Engineer: The target is a LysR family transcriptional regulator from Hyphomicrobiales, possibly a single domain of it: MDAEALNTFLTVYRQRGFSNAARVLNRTQPAISHRISLLEQELGIPLFERMSTGIALSQAGRVLLPYP

The starting nanobody, numbered sequentially along its chain, is: QVQLVESGGGVVQPGRSLRLSCAASGSISGIRLLGWYRQAPGKQRELVASIAIDGSYTNYADSVKGRFTISRDNSKNTMYLQMNSLKPEDTAVYYCYALVIRGLDASSAGYGFYWGQGTQVTVSS

Structure prediction before any mutation:
């Protein structure tokens, strides 16, 4: 696991979506989604929850935020 | 800096139990996630179990659910892995790990991922 993976997580969080994060990072949405999925597998925690209206930070995902 | 030291590994017969310990020292106040990985000879490293420092989340690999239990003792800065009903396929080097986060926001955050030296667990008759 490296700093770029964690930066991708923070970008998805800050931009409120995989599409927005993909645009900011100059990547495709599937590439961003895949990188997040790999990070979730590596850490053993879900980071985001998919909802009909979009994505939300999971309770476990709060562990990775720099502040409470 | 965080140092992690594993202990409790050994050679046991199938069906027996072992308890692994991971003692954390150094700058431990920033630890957010703790867990165990294992790596068997010729295989990829795999996650065994993880626990959030605040107790809000635990996770287990399907292959160990119901047999292994992760726990913490904050008074001793120690994490444990209780391994019951051991099988030959549990044979591996077991590593503890810690994810540490420092900083007040994402642009200034420091992230660190620390590993112990590993402890060998061998299950055979």
């Amino acid at each position: 696991m490296d700093a770029e993976a964690l930066n991708t997580f923070l970008t998805v969080y800050r931009q409120r979506g995989f599409s927005n994060a993909a645009r900011v990072l100059n990547r495709t949405q599937p590439a961003i989604s895949h990188r997040i999925s790999l990070l979730e597998q590596e850490l053993g925690i879900p980071l985001f929850e998919r909802m009909s209206t979009g994505i939300a930070l999971s309770q476990a995902g709060r562990v990775l935020l720099p502040y409470p | 800096q965080v140092q992690l030291v594993e202990s409790g590994g050994g050679v046991v017969q199938p069906g027996r139990s072992l308890r692994l310990s991971c003692a954390a020292s150094g700058s431990i106040s920033g630890i957010r996630l703790l867990g165990w990985y294992r790596q068997a000879p010729g295989k990829q490293r795999e996650l065994v179990a993880s626990i959030a420092i605040d107790g809000s989340y635990t996770n287990y690999a399907d292959s160990v659910k119901g047999r292994f239990t992760i726990s913490r003792d904050n008074s001793k800065n120690t994490m444990y892995l209780q391994m019951n009903s051991l099988k030959p396929e549990d044979t591996a080097v077991y590593y503890c790990y810690a994810l540490v986060i420092r900083g007040l926001d994402a642009s200034s955050a420091g992230y660190g991922f620390y590993w112990g030296q590993g402890t060998q667990v061998t299950v055979s008759s």

Analyst: Every structure and binding outcome here is a prediction, with no experimental measurement behind it.

Engineer: What does Tyr111Thr, in the binder's CDR3, do?

Analyst: It is predicted to stabilize the complex, so this variant becomes the parent sequence. Tyr111 lies against target Leu6 and Leu10 and hydrogen-bonds to the backbone of Leu64, whereas threonine only grazes Leu6. The pose shifts, however, and binder Arg32, Tyr37 and Ala52 gain contact with target Leu64, Met1 and Val63, respectively. The large ring may be keeping the rest of the binder from settling.

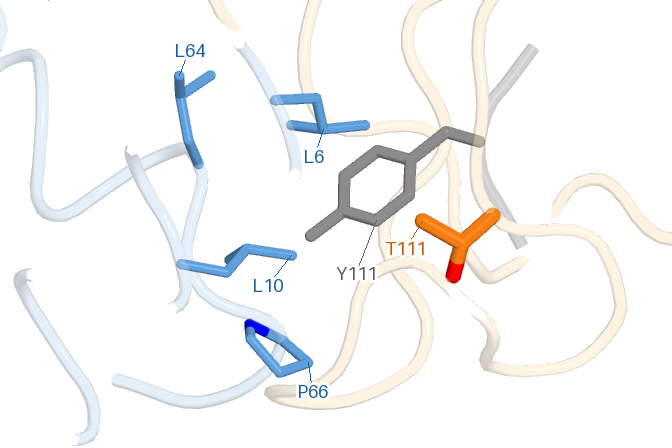
Tyr111Thr near target Leu6, Leu10 and Leu64, with the old side chain gray, the new one orange and target residues blue. Only one of the repeated predictions is pictured each time, with dashes for its possible hydrogen bonds; the discussion ignores those that don't recur across predictions.

Engineer: And Leu99Asn, also in CDR3?

Analyst: Predicted affinity is much lower, and the edit is dropped. Leu99 nestles against target Leu43 and Leu64, while the asparagine variant cannot be placed reliably on the target. A polar amide probably pays to shed its water and finds little to bond with between those leucines.

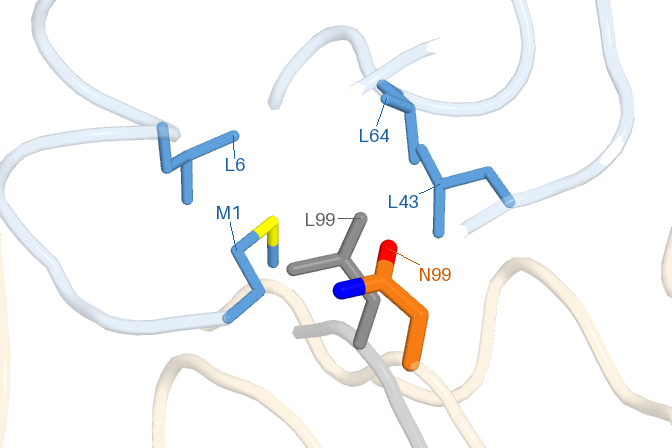
Leu99Asn with target Leu6, Leu43 and Leu64.

Engineer: How does Ile101Trp fare, further along that loop?

Analyst: It ranks worse, so Ile101 stays. Isoleucine contacts target Leu6, Leu64 and Pro66. Tryptophan keeps Leu6 and Pro66, reaches Leu10 and Leu65, and hydrogen-bonds to the Leu64 backbone. But binder Arg32, Tyr37 and Leu104 lose their packing with target Leu64, Met1 and Tyr13, which suggests that the indole makes room for itself at their expense.

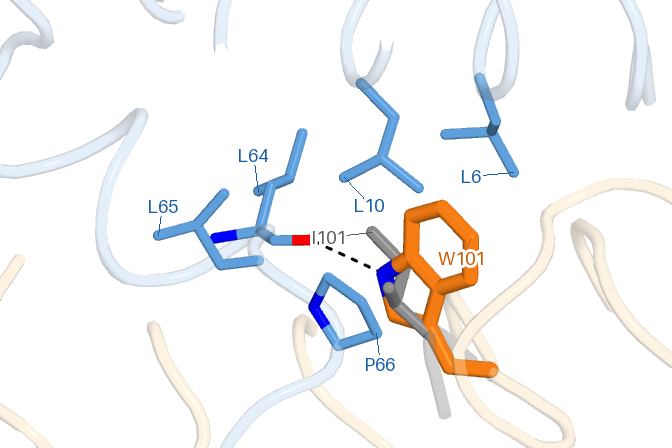
Ile101Trp among target Leu6, Leu10, Leu64, Leu65 and Pro66.

Engineer: What about Leu33Arg in CDR1, together with Thr111Leu and Phe113Leu in CDR3?

Analyst: The combination is predicted to destabilize the complex greatly and is discarded. In the parent sequence, Leu33 touches target Leu43, Phe113 touches Met1 and Leu43, and Thr111 skims Leu6. The variant has no dependable binding arrangement. A charge beside the target's hydrophobic Leu43 is a plausible cause, though the edits cannot be judged separately.

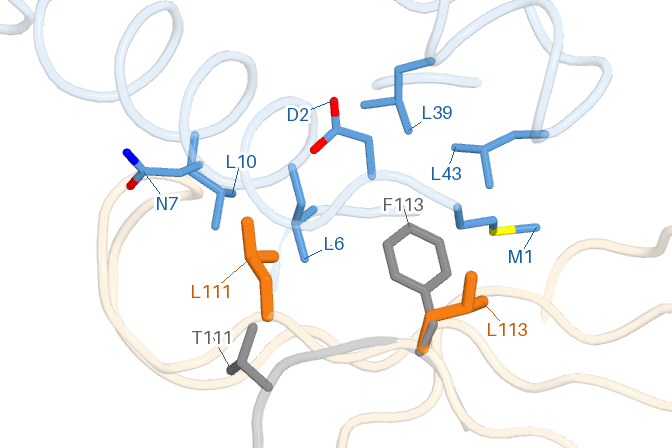
Phe113Leu and Thr111Leu laid onto the parent sequence's pose, near target Met1, Leu6, Leu10 and Leu43.

Engineer: In CDR2, what comes of Ser50Val, Asp54Tyr and Tyr57Asn?

Analyst: That variant ranks far worse, and the parent sequence stands. Ser50 hydrogen-bonds to the backbone of target Leu43, Asp54 rests against Val63, and Tyr57 covers Ile45, Pro46 and Ala60. After the edits, the binder's placement is uncertain. Valine has no hydroxyl for that bond and asparagine lacks the ring's broad face, so several losses may add up.

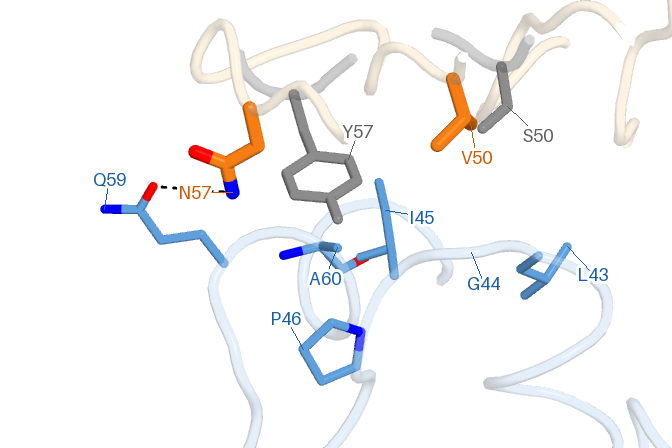
Tyr57Asn and Ser50Val by target Leu43, Ile45, Pro46 and Ala60.

Engineer: What happens with Asp105Tyr in CDR3?

Analyst: Predicted affinity is higher, and Tyr105 joins the parent sequence. Aspartate makes only glancing contact with target Leu10 and Arg14, despite a charge that might suit arginine. Tyrosine settles against Arg14, where an aromatic face can cover the long side chain and perhaps attract its positive charge. That seems to outweigh the loss of binder Arg32's hydrogen bond to the target Leu65 backbone.

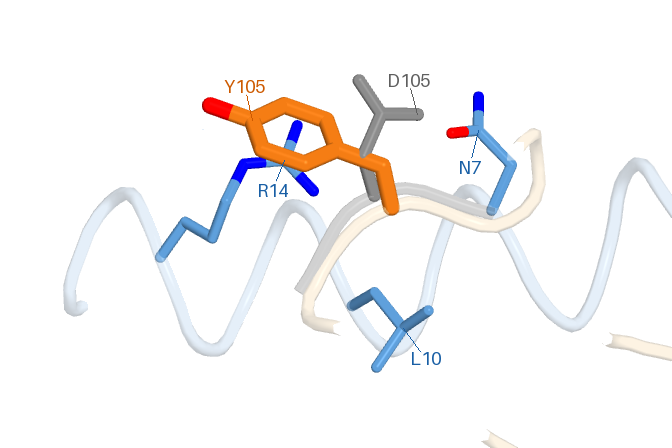
Asp105Tyr beside target Asn7, Leu10 and Arg14.

Engineer: Suppose CDR3 takes Ile101Asp, Ala106Ile and Phe113Leu at once.

Analyst: Predicted affinity falls a long way, and none is kept. Beforehand, Ile101 meets target Leu6, Leu64 and Pro66, Ala106 meets Leu6 and Asn7, and Phe113 meets Met1 and Leu43. Afterward no trustworthy pose emerges. Burying a carboxylate among leucines is usually costly, but crowding at 106 or the missing ring at 113 could also contribute.

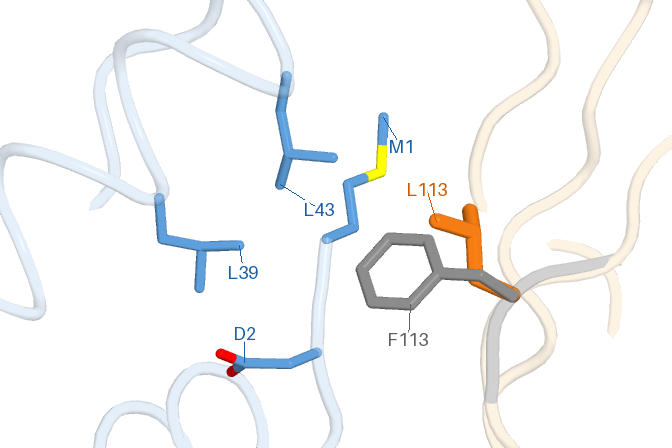
Phe113Leu laid onto the parent sequence's pose, with target Met1, Asp2, Leu39 and Leu43.

Engineer: How about Gly30Tyr and Arg32Gly in CDR1, with Ala52Leu in CDR2?

Analyst: Together they are predicted to stabilize the complex, and all are carried forward. Position 30 has no lasting target contact either way. Glycine at 32 gives up arginine's hydrogen bond to the target Val63 backbone and its packing with Leu64, brushing both only lightly. Leu52 keeps alanine's contact with Val63 and extends to Ala60, which binder Tyr57 releases. Binder Ile101 trades target Leu64 for Phe9 and Leu65, and binder Phe113 gains target Asp2. A closer hydrophobic fit may explain the result, but no single edit can take the credit.

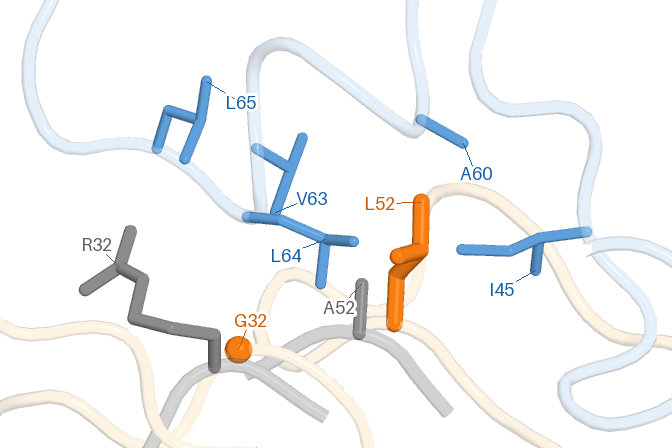
Ala52Leu and Arg32Gly near target Ala60, Val63 and Leu64.

Engineer: What is the effect of Tyr57Arg in CDR2?

Analyst: The variant ranks worse and is set aside. Tyrosine spans target Ile45 and Pro46, while arginine holds only Pro46, and binder Phe113 also loses target Asp2. A flexible, charged chain is probably a poorer cover for this nonpolar patch than a flat ring.

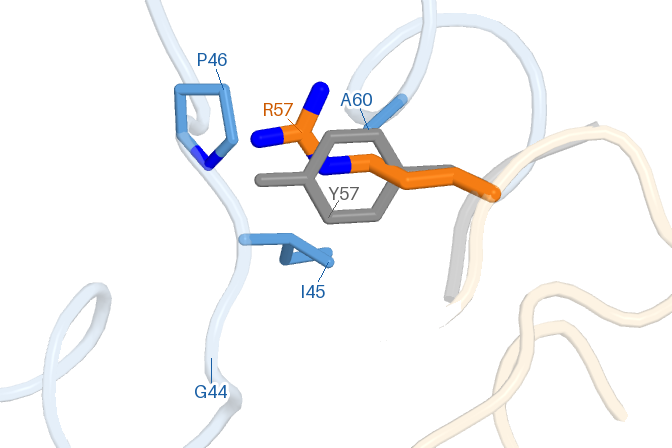
Tyr57Arg at target Ile45 and Pro46.

Engineer: And Ala109Pro in CDR3?

Analyst: Predicted affinity is essentially unchanged, so Ala109 remains. Neither side chain is in consistent contact with the target. Proline restricts the backbone, but here that appears to bring neither benefit nor harm.

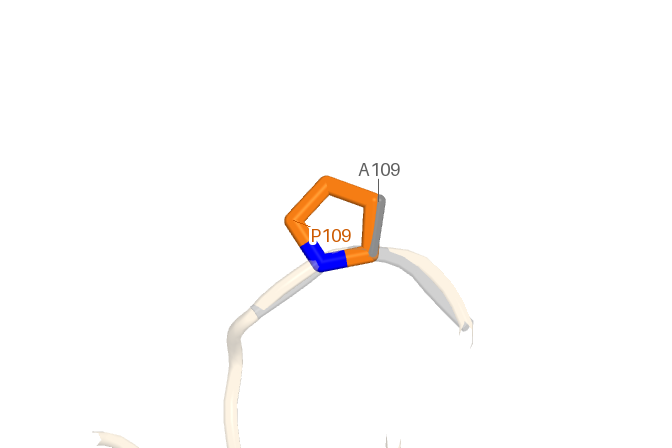
Ala109Pro, with no target residue close enough to be drawn.

Engineer: Where do Tyr57His, Tyr105Asp and Phe113Val lead, across CDR2 and CDR3?

Analyst: To much lower predicted affinity, so the parent sequence is retained. His57 keeps target Ile45 but loses Pro46, and Asp105 exchanges firm contact with Arg14 for a light touch on it and Leu10. Val113 keeps Met1 but lets go of Asp2 and Leu6. Binder Tyr37, Tyr97 and Trp115 all lose target Met1, although Tyr37 gains packing with Glu42. The earlier comparison at 105 suggests that aspartate accounts for some of the drop, and the smaller side chain at 113 may loosen the cluster around Met1.

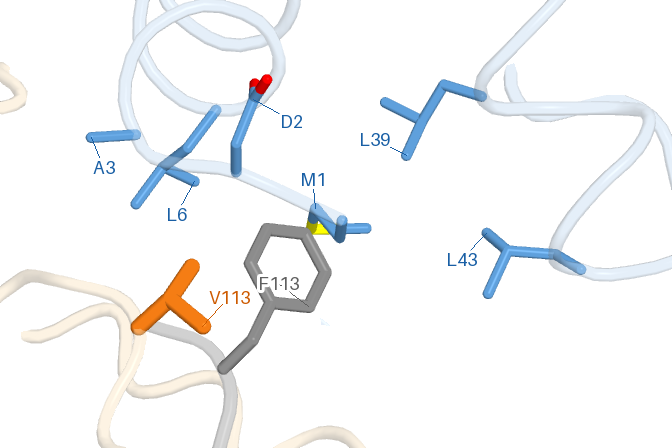
Phe113Val with target Met1, Asp2 and Leu6.

Engineer: What of Gly32Asn, Asn59Asp and Leu99Val, an edit in each CDR?

Analyst: This set ranks far worse and is not adopted. Asn32 adds packing and a backbone hydrogen bond at target Leu64, and Asp59 touches Gly44 just as asparagine does. Val99 retains Leu64 but loses leucine's contacts with Leu6 and Leu43, while binder Ile101 moves from target Leu65 to Leu64. Reduced hydrophobic reach at 99 would agree with the Leu99Asn result, though the accompanying edits leave that uncertain.

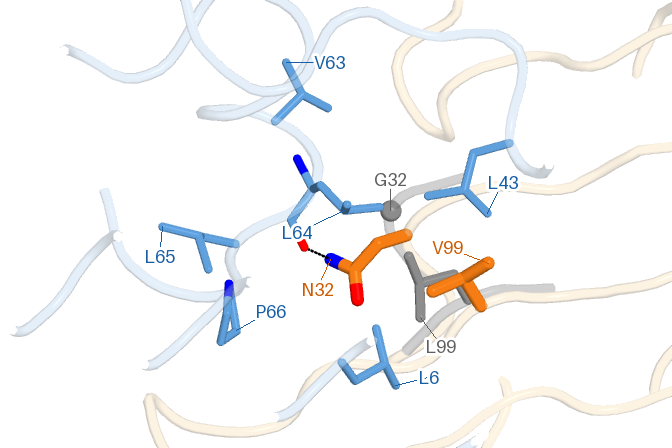
Leu99Val and Gly32Asn near target Leu6, Leu43 and Leu64.

Engineer: How do Gly32Ala and Leu33Glu in CDR1 fare alongside Ser56Thr in CDR2?

Analyst: They are predicted to destabilize the complex severely, and none is taken up. In the parent sequence, Leu33 lies against target Leu43 and Ile45, Gly32 skims Val63 and Leu64, and Ser56 skims Val63. The variant's position on the target cannot be pinned down. As with Leu33Arg, a charge in a hydrophobic spot is the natural suspect, but neither edit appears on its own.

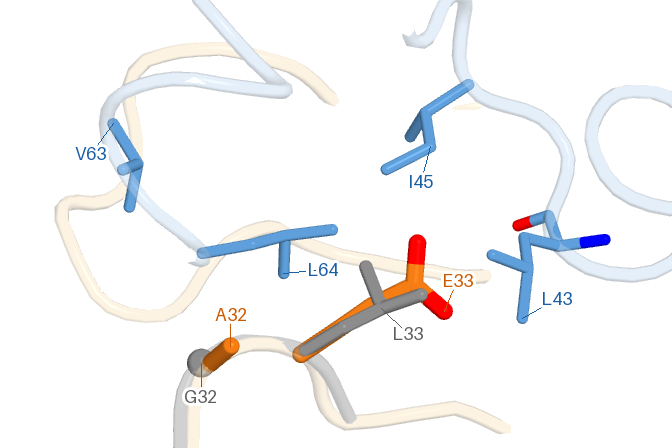
Leu33Glu and Gly32Ala laid onto the parent sequence's pose, by target Leu43, Ile45, Val63 and Leu64.

Engineer: What does Gly32Trp do by itself?

Analyst: Predicted affinity is far lower, so glycine stays. Tryptophan presses against target Val63 and Leu64, which glycine hardly reaches. Meanwhile binder Leu99 loses target Leu64, binder Tyr37 loses Met1, and binder Ile101 swaps Phe9 for Leu64. The rigid ring seems to wedge in and disturb more valuable packing nearby.

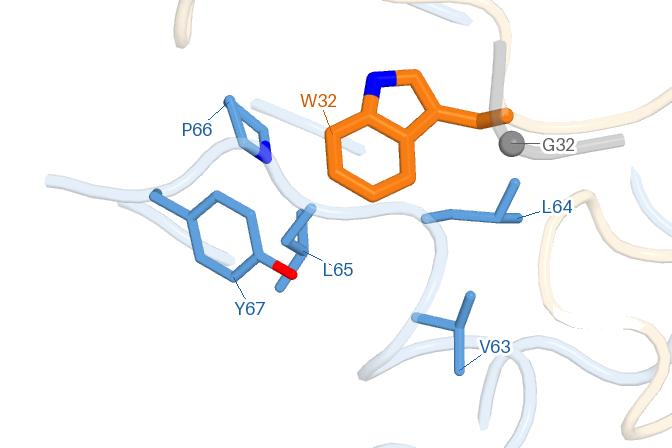
Gly32Trp next to target Val63, Leu64 and Leu65.

Engineer: And Phe113Tyr, which adds a hydroxyl in CDR3?

Analyst: It ranks worse, leaving Phe113 in place. Phenylalanine contacts target Met1, Asp2 and Leu6, whereas tyrosine contacts Met1 and Leu43. Binder Ile101 again trades target Phe9 for Leu64. The hydroxyl has no evident hydrogen-bond partner on the target and may push the ring away from its preferred seat.

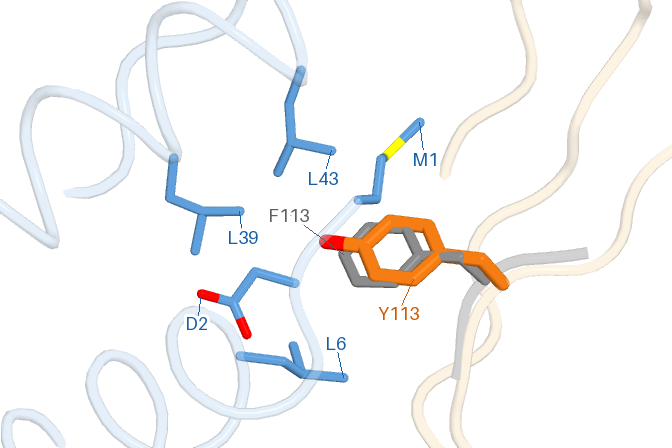
Phe113Tyr among target Met1, Asp2, Leu6 and Leu43.

Engineer: What if Thr111Tyr restores the starting residue?

Analyst: That is predicted to destabilize the complex substantially, and Thr111 is kept. Where threonine just brushes target Leu6, tyrosine contacts Leu6, Leu10 and Pro66 and hydrogen-bonds to the Leu64 backbone. Binder Ile101 gains Leu64 too. Yet binder Leu33, Tyr37 and Asp54 lose packing with target Ile45, Met1 and Val63, respectively. The comparison now favors threonine in both backgrounds, supporting the idea that this ring's local gains come at a cost to the overall fit.

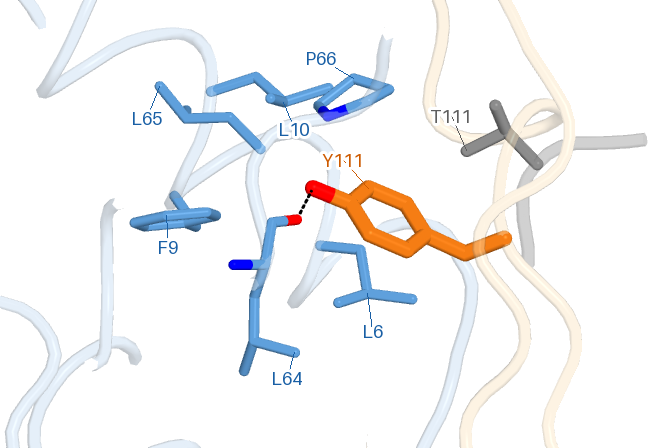
Thr111Tyr with target Leu6, Leu10, Leu64 and Pro66.

Engineer: How does the combination of Tyr57Gly, Tyr105Leu and Phe113Trp compare?

Analyst: It ranks much worse, and the parent sequence holds. Gly57 abandons target Ile45 and Pro46, while Leu105 still touches Arg14. Trp113 keeps Met1 but turns from Asp2 and Leu6 toward Leu39 and Leu43. Binder Asn59 gains a hydrogen bond to the target Gly44 backbone. The uncovered patch at 57 and the displaced ring at 113 both echo earlier single edits, but their shares are unknown.

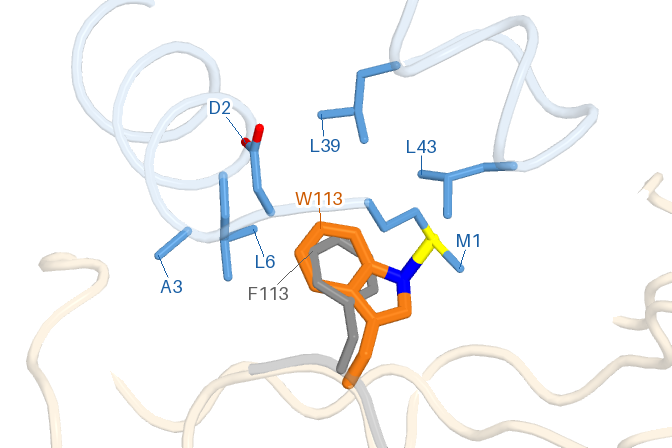
Phe113Trp near target Met1, Asp2, Leu6, Leu39 and Leu43.

Engineer: What about Tyr57Phe?

Analyst: It ranks about level with the parent sequence, which keeps Tyr57. Both rings lie over target Ile45 and Pro46, suggesting that the aromatic face does the work and the hydroxyl adds little.

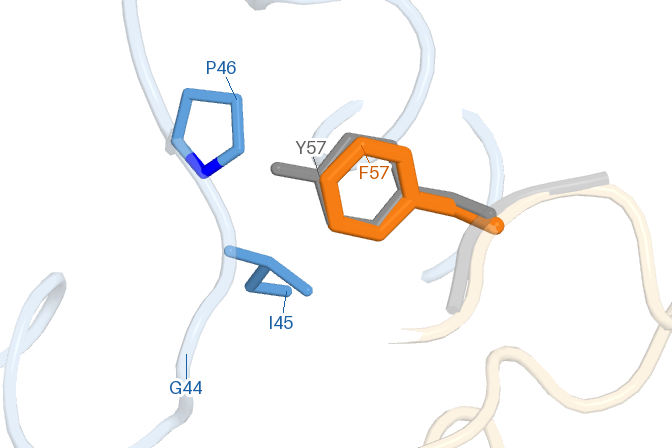
Tyr57Phe beside target Gly44, Ile45 and Pro46.

Engineer: Which design is best overall?

Analyst: The one carrying Gly30Tyr, Arg32Gly, Ala52Leu, Asp105Tyr and Tyr111Thr. It ranks far better than the start, and its interface is predicted with confidence. Its sequence is: QVQLVESGGGVVQPGRSLRLSCAASGSISYIGLLGWYRQAPGKQRELVASILIDGSYTNYADSVKGRFTISRDNSKNTMYLQMNSLKPEDTAVYYCYALVIRGLYASSAGTGFYWGQGTQVTVSS

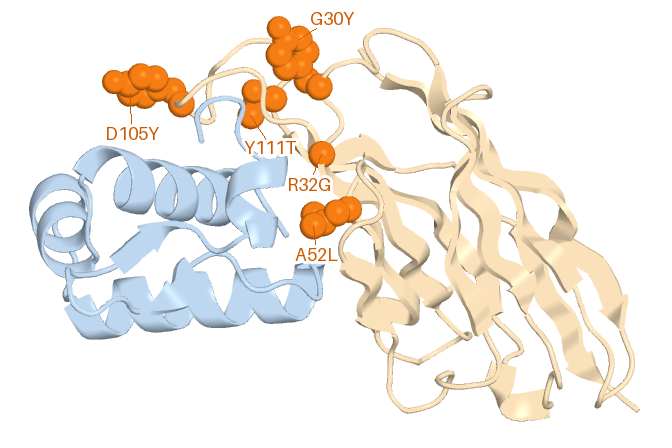
The whole final complex, with the target pale blue, the binder pale orange and side chains that differ from the start as orange spheres.

Engineer: So what does this target want from a binder?

Analyst: The predictions favor well-fitted hydrophobic side chains. In CDR3, Leu99 bridges target Leu6, Leu43 and Leu64, and Ile101 meets Leu6, Phe9, Leu10 and Leu65. Phenylalanine suits 113, joining binder Tyr37, Tyr97 and Trp115 around target Met1. Binder Leu33 and Leu52 cover target Leu43 and Ile45, and Ala60 and Val63, respectively, though their individual contributions are not isolated.

Aromatic rings are favored at binder 57, over target Ile45 and Pro46, and at 105, against target Arg14, which binder Leu104 also holds. The modelled hydrogen bonds include those from binder Tyr37 to the target Glu42 backbone and from binder Ser50 and Tyr97 to the Leu43 backbone.

The predictions favor keeping 111 and 32 small, and argue against tryptophan at 101, tyrosine at 113, a polar residue at 99 and arginine at 57. Charges at 33 and 101 look risky, on the weaker evidence of combined edits. Above all, they disfavor extra bulk that wins contacts locally while loosening the rest of the interface.